The target was a bifunctional nuclease family protein from a Chloroflexota bacterium, possibly a single domain of it. The binder was a 77-residue minibinder.

Target sequence: MVRCVVESLRQHPDTKQNAVLLKDASGAVLPIMIGPDTASAIAGALTGNKSERPLTHDLLLSAFEKLGVRVARVGITGFVPFNDPKQTGGVFYATLYLERESERIEVDSRPSDAIALAVRTGAPIDVDDAIFAKSSVKPAV

Starting binder: QKLDDAIIIKNGNKIAFMILGPNPEPDEEEMKRYEKRVLDYLKEQGKKIKKYEMRPIFFSDEDGNTYVFYIFNAKLQ

Backbone model:
Amino acid sequence: MVRCVVESLRQHPDTKQNAVLLKDASGAVLPIMIGPDTASAIAGALTGNKSERPLTHDLLLSAFEKLGVRVARVGITGFVPFNDPKQTGGVFYATLYLERESERIEVDSRPSDAIALAVRTGAPIDVDDAIFAKSSVKPAV
Amino acid sequence: QKLDDAIIIKNGNKIAFMILGPNPEPDEEEMKRYEKRVLDYLKEQGKKIKKYEMRPIFFSDEDGNTYVFYIFNAKLQ
């Protein structure tokens, strides 16, 4: 597993497409494409903006707290390549690593939701070694 | 020339630019426009390029929408 932090959230000015950028200790960057709803959730958490009402991710964390569940870490743990030899890339999948007392619980998640929870809780973000090695961008020629 | 929409990654004399493209399908003319933007930017910064490459990388979000990133990698003199 490669430990990452959120480098930034990027939106294309014309198409409004969103990506969250994860960065490892060496400065390599993995772009994770995300939908607009969860991009807003991540952006709000990064800037410290609070809504008058709990957002969906805040509600989820409130429910976790009442049930004695914590987010121990999140992971980018799956990658499905495109079935098209002319297009490099694919789709990322995530896992939530939750804990309750001595119980460890794994929940499949969208990368965007996992990252939104991690930013809110301070939970570590990890990326599978093979996924990061194949999909991250670093200076090279 | 400005690259406000680019992510810049530096390591010594190596540099990478990542630019989110507006069109999810490959477009050689669009890729050449981004290439020129990066080359012009580096020239304006007084940088000389030893070699470079540019390629697209495609990703889908969790709803199946496809995105393209144009990756410009360079080794500077």

The site ran across the target's strands, through L21, V29, P31 and M33. On one side lay the stretch from F82 to F92, along with R110 and S112; on the other lay the tail, from V137 to V141. All structures and outcomes here were computed, and remain unverified by measurement.

## Variant 1: P22A+F59V

With P22A+F59V, the binder was expected to bind more tightly. In its third strand, F59 had rested on target P31 and F92, whereas the smaller V59 met M33. Loop residue A22 settled against target H12, which the proline had only grazed. Binder S60 lost its backbone-to-backbone hydrogen bond with target G90. Either swap could have supplied the gain, and both were carried forward.

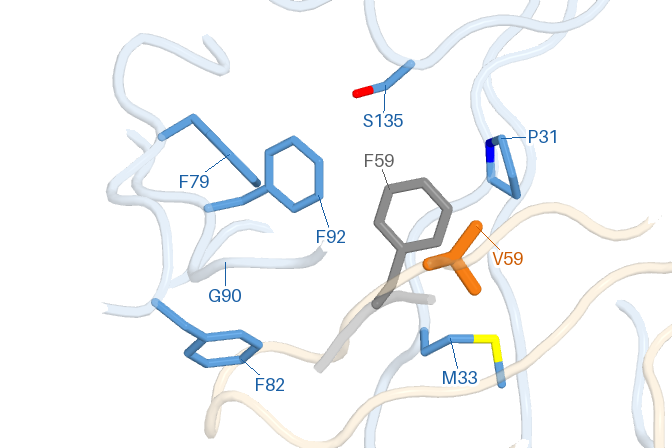
F59V near target P31, M33 and F92, with the old side chain gray, the new one orange and target residues blue, as in all close-ups. The close-ups each come from a single predicted structure, whose polar contacts are dashed; some don't hold up in repeat predictions, and the text doesn't count them.

## Variant 2: V59F+N73W

Introducing V59F+N73W brought a large predicted decline in binding. The model could not place the binder with confidence, leaving no new contacts to interpret. The swaps replaced the valine against target M33 and a fourth-strand asparagine that had hydrogen-bonded to the backbone of target A140. Since the starting binder had accommodated F59, the bulky tryptophan was a plausible but untested suspect. Neither swap was kept.

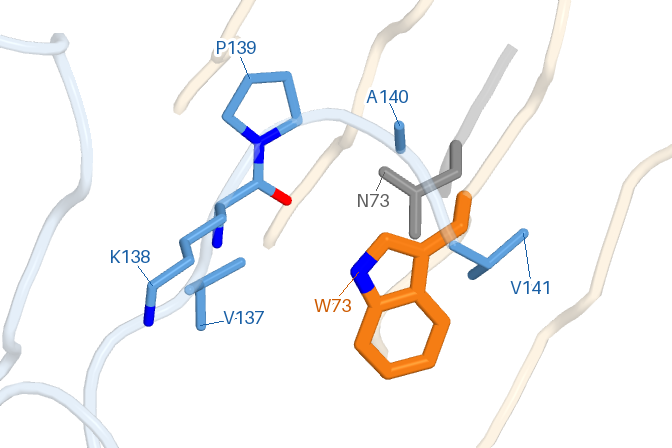
N73W beside the target's tail, V137 to V141.

## Variant 3: I7V+R55Y+S60A

From what the model said, I7V+R55Y+S60A likely enhanced binding. In the third strand, S60 had hydrogen-bonded to the backbone of target G90; A60 instead nestled against F82 and V91, suggesting that a small nonpolar group suited this spot. First-strand V7 retained isoleucine's contacts with target R10 and L21, and neither residue at binder position 55 engaged the target steadily. Binder D4 gained a backbone hydrogen bond to target R10, while N73 lost hold of A140. All three swaps entered the running best, their contributions unresolved.

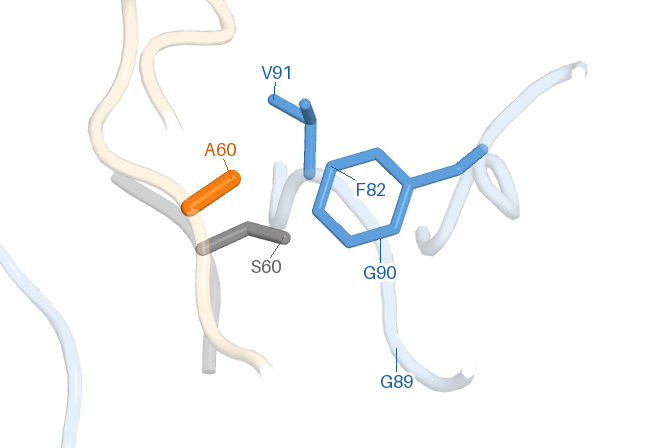
S60A among target F82, G89, G90 and V91.

## Variant 4: A60V

Predicted binding to the target, given A60V, dropped sharply. Valine lay against target G89 and G90, giving up alanine's contacts with F82 and V91. Binder E62 also slipped off target S112, and E53 off V141. The branched side chain was probably too big for the space and displaced its neighbors, so alanine stayed.

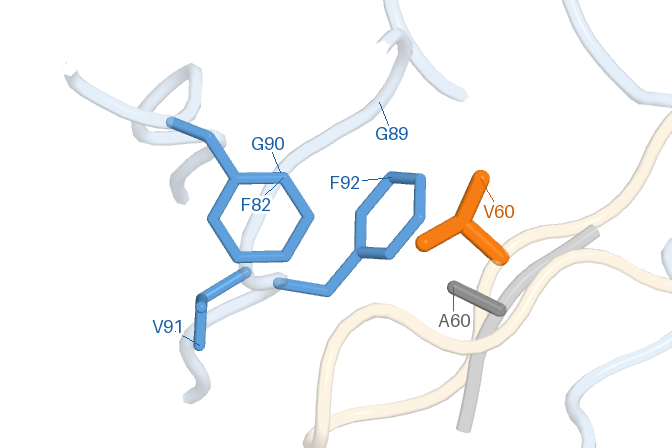
A60V beside target F82 and G89 to F92.

## Variant 5: F69W

Binding with F69W improved greatly in the prediction. In the fourth strand, phenylalanine had covered target A19 and P31; tryptophan kept these and reached L21 and M33 too. Its larger ring system likely buried this hydrophobic patch more completely, outweighing the loss of binder E62's salt bridge to target R110 and of A22's contact with H12. W69 joined the running best.

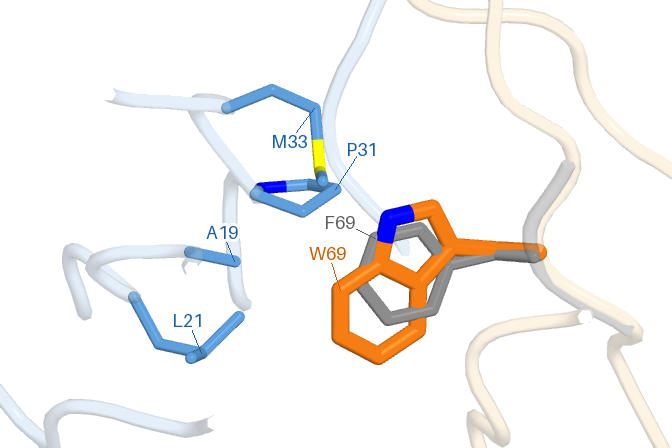
F69W over target A19, L21, P31 and M33.

## Variant 6: E53Y

With E53Y, the binder was expected to bind about as tightly. The third-strand glutamate had only brushed target V141, while tyrosine leaned on A140 and hydrogen-bonded to its backbone. Binder E62 also recovered its salt bridge to target R110. These additions brought no clear benefit, and the swap was set aside.

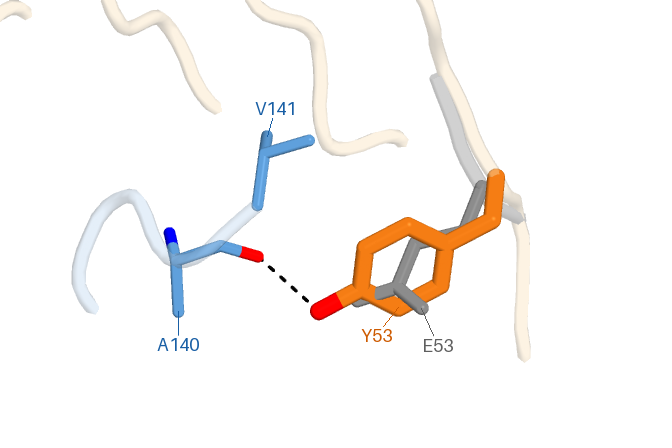
E53Y next to target A140 and V141.

## Variant 7: E62D+W69F

Introducing E62D+W69F gave a steep fall in predicted binding. Binder loop residue E62 had touched target R110, P111 and S112, hydrogen-bonding to both the side chain and backbone of S112. The shorter aspartate formed a salt bridge with R110 but lost P111 and the backbone bond. Meanwhile, binder F69 fell short of target L21. Undoing the tryptophan could have explained much of the fall, so aspartate's own cost remained uncertain. Both were discarded.

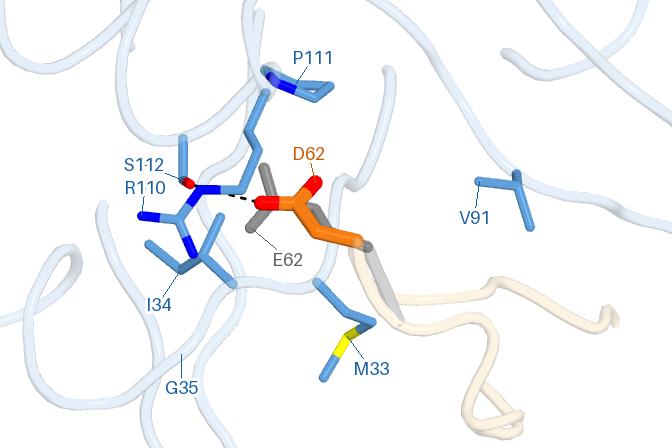
E62D near target R110, P111 and S112.

## Variant 8: Y67H

According to the model, Y67H likely strengthened binding. Histidine preserved the fourth-strand tyrosine's contacts with target Q17 and M33 and added a hydrogen bond to Q17. The backbone of binder G21 also bonded to Q17, and A60 gained contact with target G90. The compact ring, with its nitrogen atoms, apparently suited the glutamine's amide better. This became the running best.

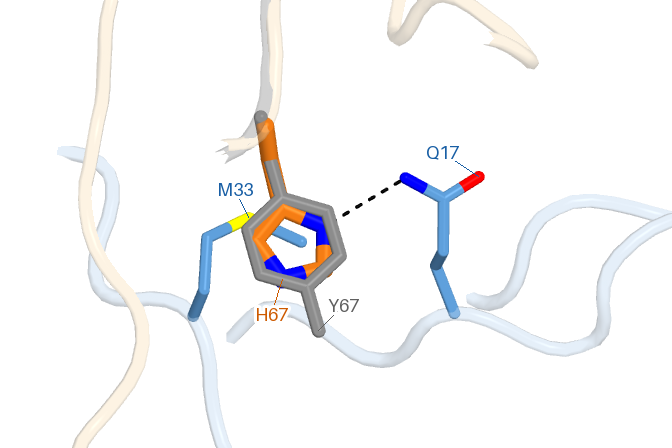
Y67H beside target Q17 and M33.

## Variant 9: A74P

The binder's computed affinity, given A74P, dropped steeply. Both residues were marginal to the interface, alanine near target V141 and proline near A140. However, binder K51 and E53 lost V141, and G21 lost its bond to target Q17. Proline lacks a backbone NH and restricts backbone angles, so it may have distorted the fourth strand. Alanine was retained.

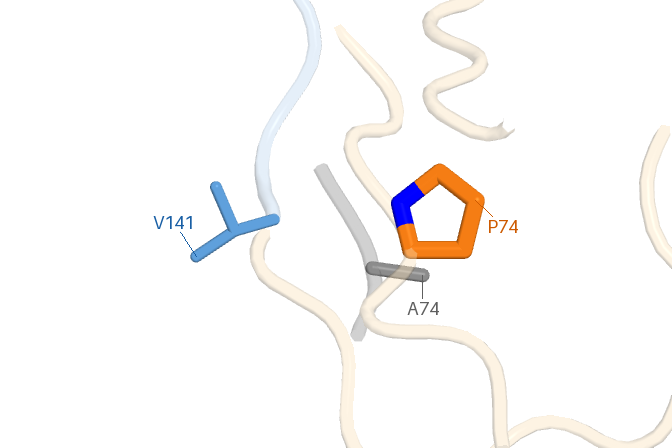
A74P near target V141.

## Variant 10: F58V

Modelled binding with F58V held roughly steady. This third-strand position exchanged a contact with target Q87 for one with F82. Binder T66 also reached F82, while V7 lost target V29. The aromatic ring seemed dispensable, but removing it offered no advantage, and F58 stayed.

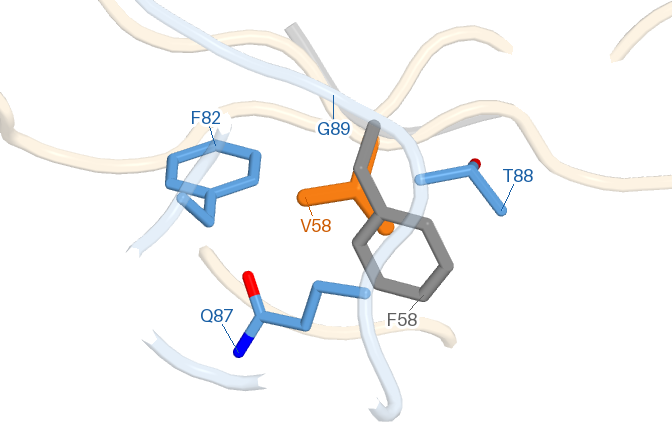
F58V among target F82, Q87, T88 and G89.

## Variant 11: D4P+A6I+N11D

With D4P+A6I+N11D, the binder was expected to bind less tightly. In its opening loop, P4 kept a backbone hydrogen bond to target R10, but I6 lost the one alanine had made. First-strand D11 moved closer to target P139. Binder V7 also lost target V29, and G21 lost Q17. These losses may have outweighed the new contacts, though no swap could be singled out. None was kept.

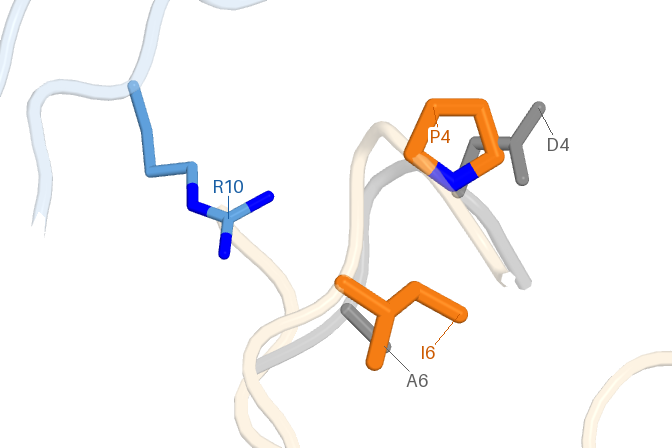
D4P and A6I beside target R10.

## Variant 12: K10R

Introducing K10R produced no real shift in predicted binding. Neither lysine nor arginine at this position in the binder's first strand made lasting contact with the target, and the positive charge was conserved. The running best stood.

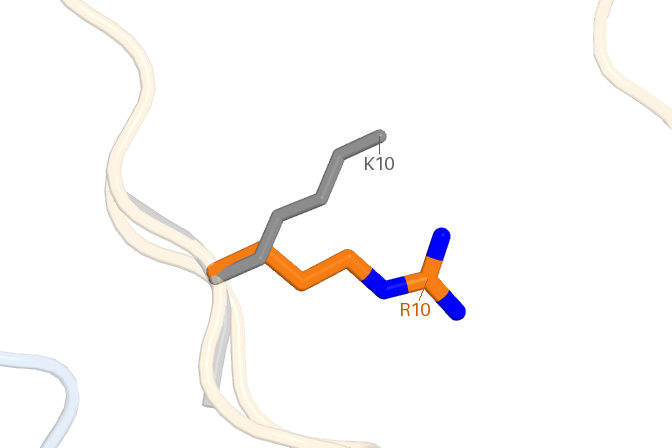
K10R, with no target residue near enough to draw.

## Variant 13: E62L+H67Y

From what the model said, E62L+H67Y likely diminished binding greatly. Leucine lay against target V91, Y93 and R110, but could not make glutamate's hydrogen bonds to S112. Tyrosine still touched target Q17 and M33, yet the bonds to Q17 from binder positions 67 and 21 disappeared. Nonpolar contact apparently failed to replace these polar links, although leucine's share of the loss was not isolated. Both swaps were dropped.

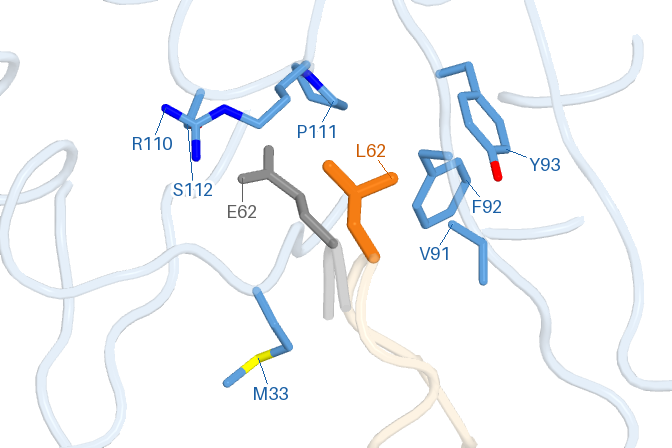
E62L near target V91, Y93, R110 and S112.

## Variant 14: N11D+T66P

Predicted binding, given N11D+T66P, stayed about level. Binder D11 again rested on target P139, and fourth-strand P66 met F82, which threonine had only skimmed. Unlike the proline at 74, this one seemed tolerated. The result also pointed toward the opening-loop swaps as the likelier problem in variant 11. Neither swap was adopted.

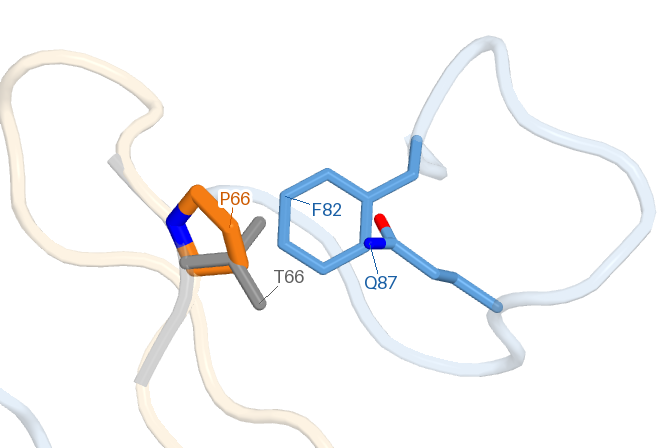
T66P near target F82 and Q87.

## Variant 15: G21A+I57L+I71V

Binding with G21A+I57L+I71V was predicted to hold. In the binder, loop residue A21 preserved the backbone bond to target Q17, and fourth-strand V71 still touched V137. Third-strand L57 met target P31, whereas isoleucine had hovered near V137. These conservative swaps left the main interactions in place, and the running best was unchanged.

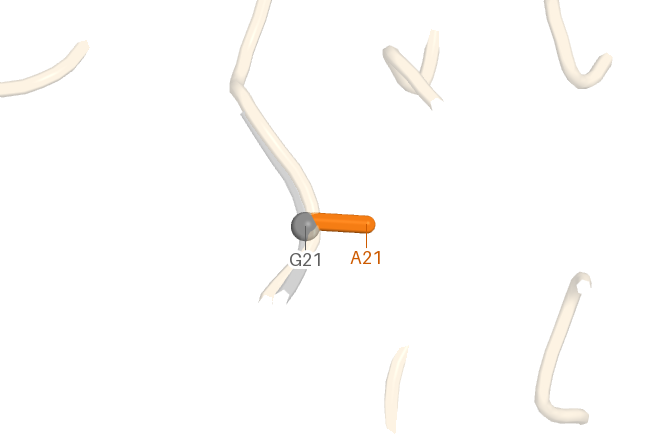
G21A, with no target residue close enough to show.

## Variant 16: A6R

With A6R, the binder was expected to bind much less tightly. Its backbone hydrogen bond to target R10 survived, and the contacts did not explain the loss. Repulsion between the arginines was possible, as was a poor fit for larger side chains, which would also agree with the A6I-containing variant. Alanine remained.

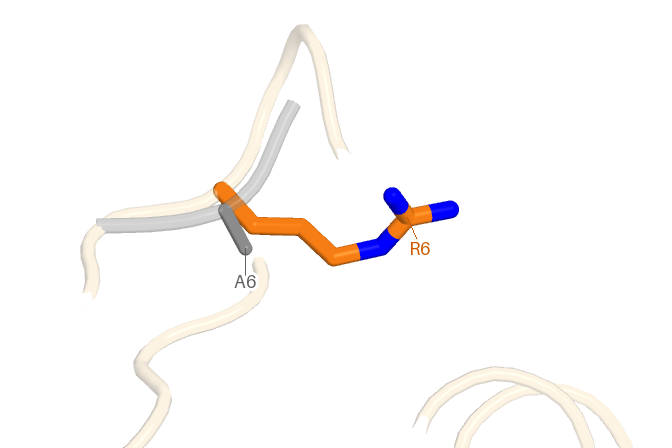
A6R, with no target residue within drawing range.

## Variant 17: K14N+Y34H+W69F

Introducing K14N+Y34H+W69F led to a large decline in computed binding. Second-strand N14 kept target P139 and added a hydrogen bond to the backbone of A140, while H34, in the binder's first helix, lost tyrosine's faint contact with target H12. F69 no longer reached target L21 or M33, and binder D4 and G21 lost their backbone bonds to R10 and Q17. Losing the tryptophan was again a likely contributor, though not the only candidate. The swaps were rejected.

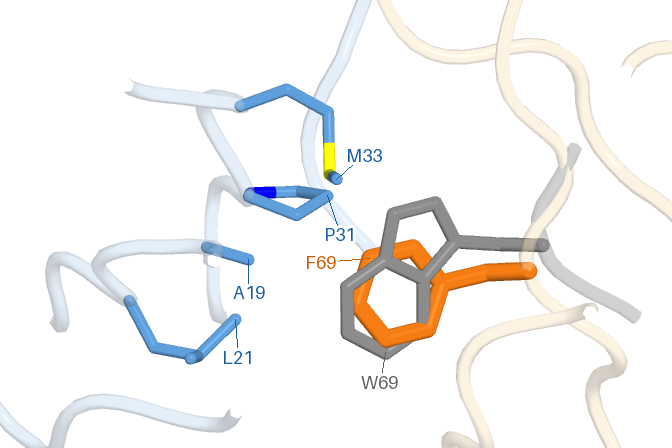
W69F over target A19, L21, P31 and M33.

## What the predictions favored

The best design overall was variant 8, carrying I7V+P22A+R55Y+F59V+S60A+Y67H+F69W. It had a confidently modelled interface and was predicted to bind far better than the starting binder.

Final binder: QKLDDAVIIKNGNKIAFMILGANPEPDEEEMKRYEKRVLDYLKEQGKKIKKYEMYPIFVADEDGNTHVWYIFNAKLQ

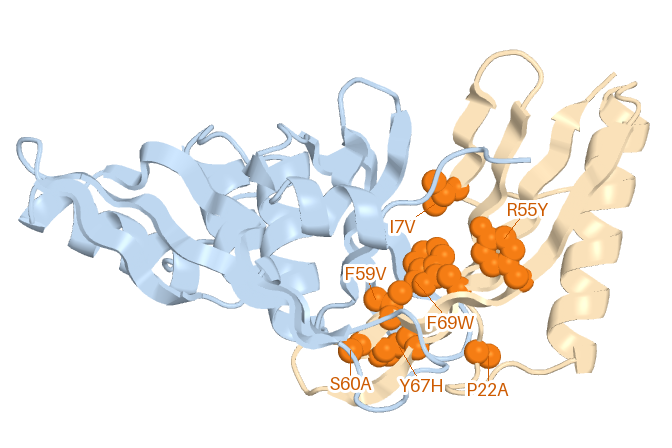
The final complex, with the target pale blue, the binder pale orange and side chains that differ from the start as orange spheres.

The predictions favored a broad aromatic side chain over target A19, L21, P31 and M33, best supplied by binder W69. Around it, nonpolar binder residues V7, I9, M18 and I71 covered target L21, V29, V137 and P139 between them, and V59 met M33. Binder position 60 favored a small side chain, alanine, against target F82 and V91.

The preferred polar partners were binder H67 for target Q17 and, less certainly, E62 for S112, supported by backbone bonds to target R10 and Q17. Extra contacts from binder positions 11, 53 and 66 earned no clear predicted gain. The results argued against valine at binder position 60, arginine at 6 and proline at 74, and against combinations that gave up W69 or the hydrogen bonds of E62 and H67.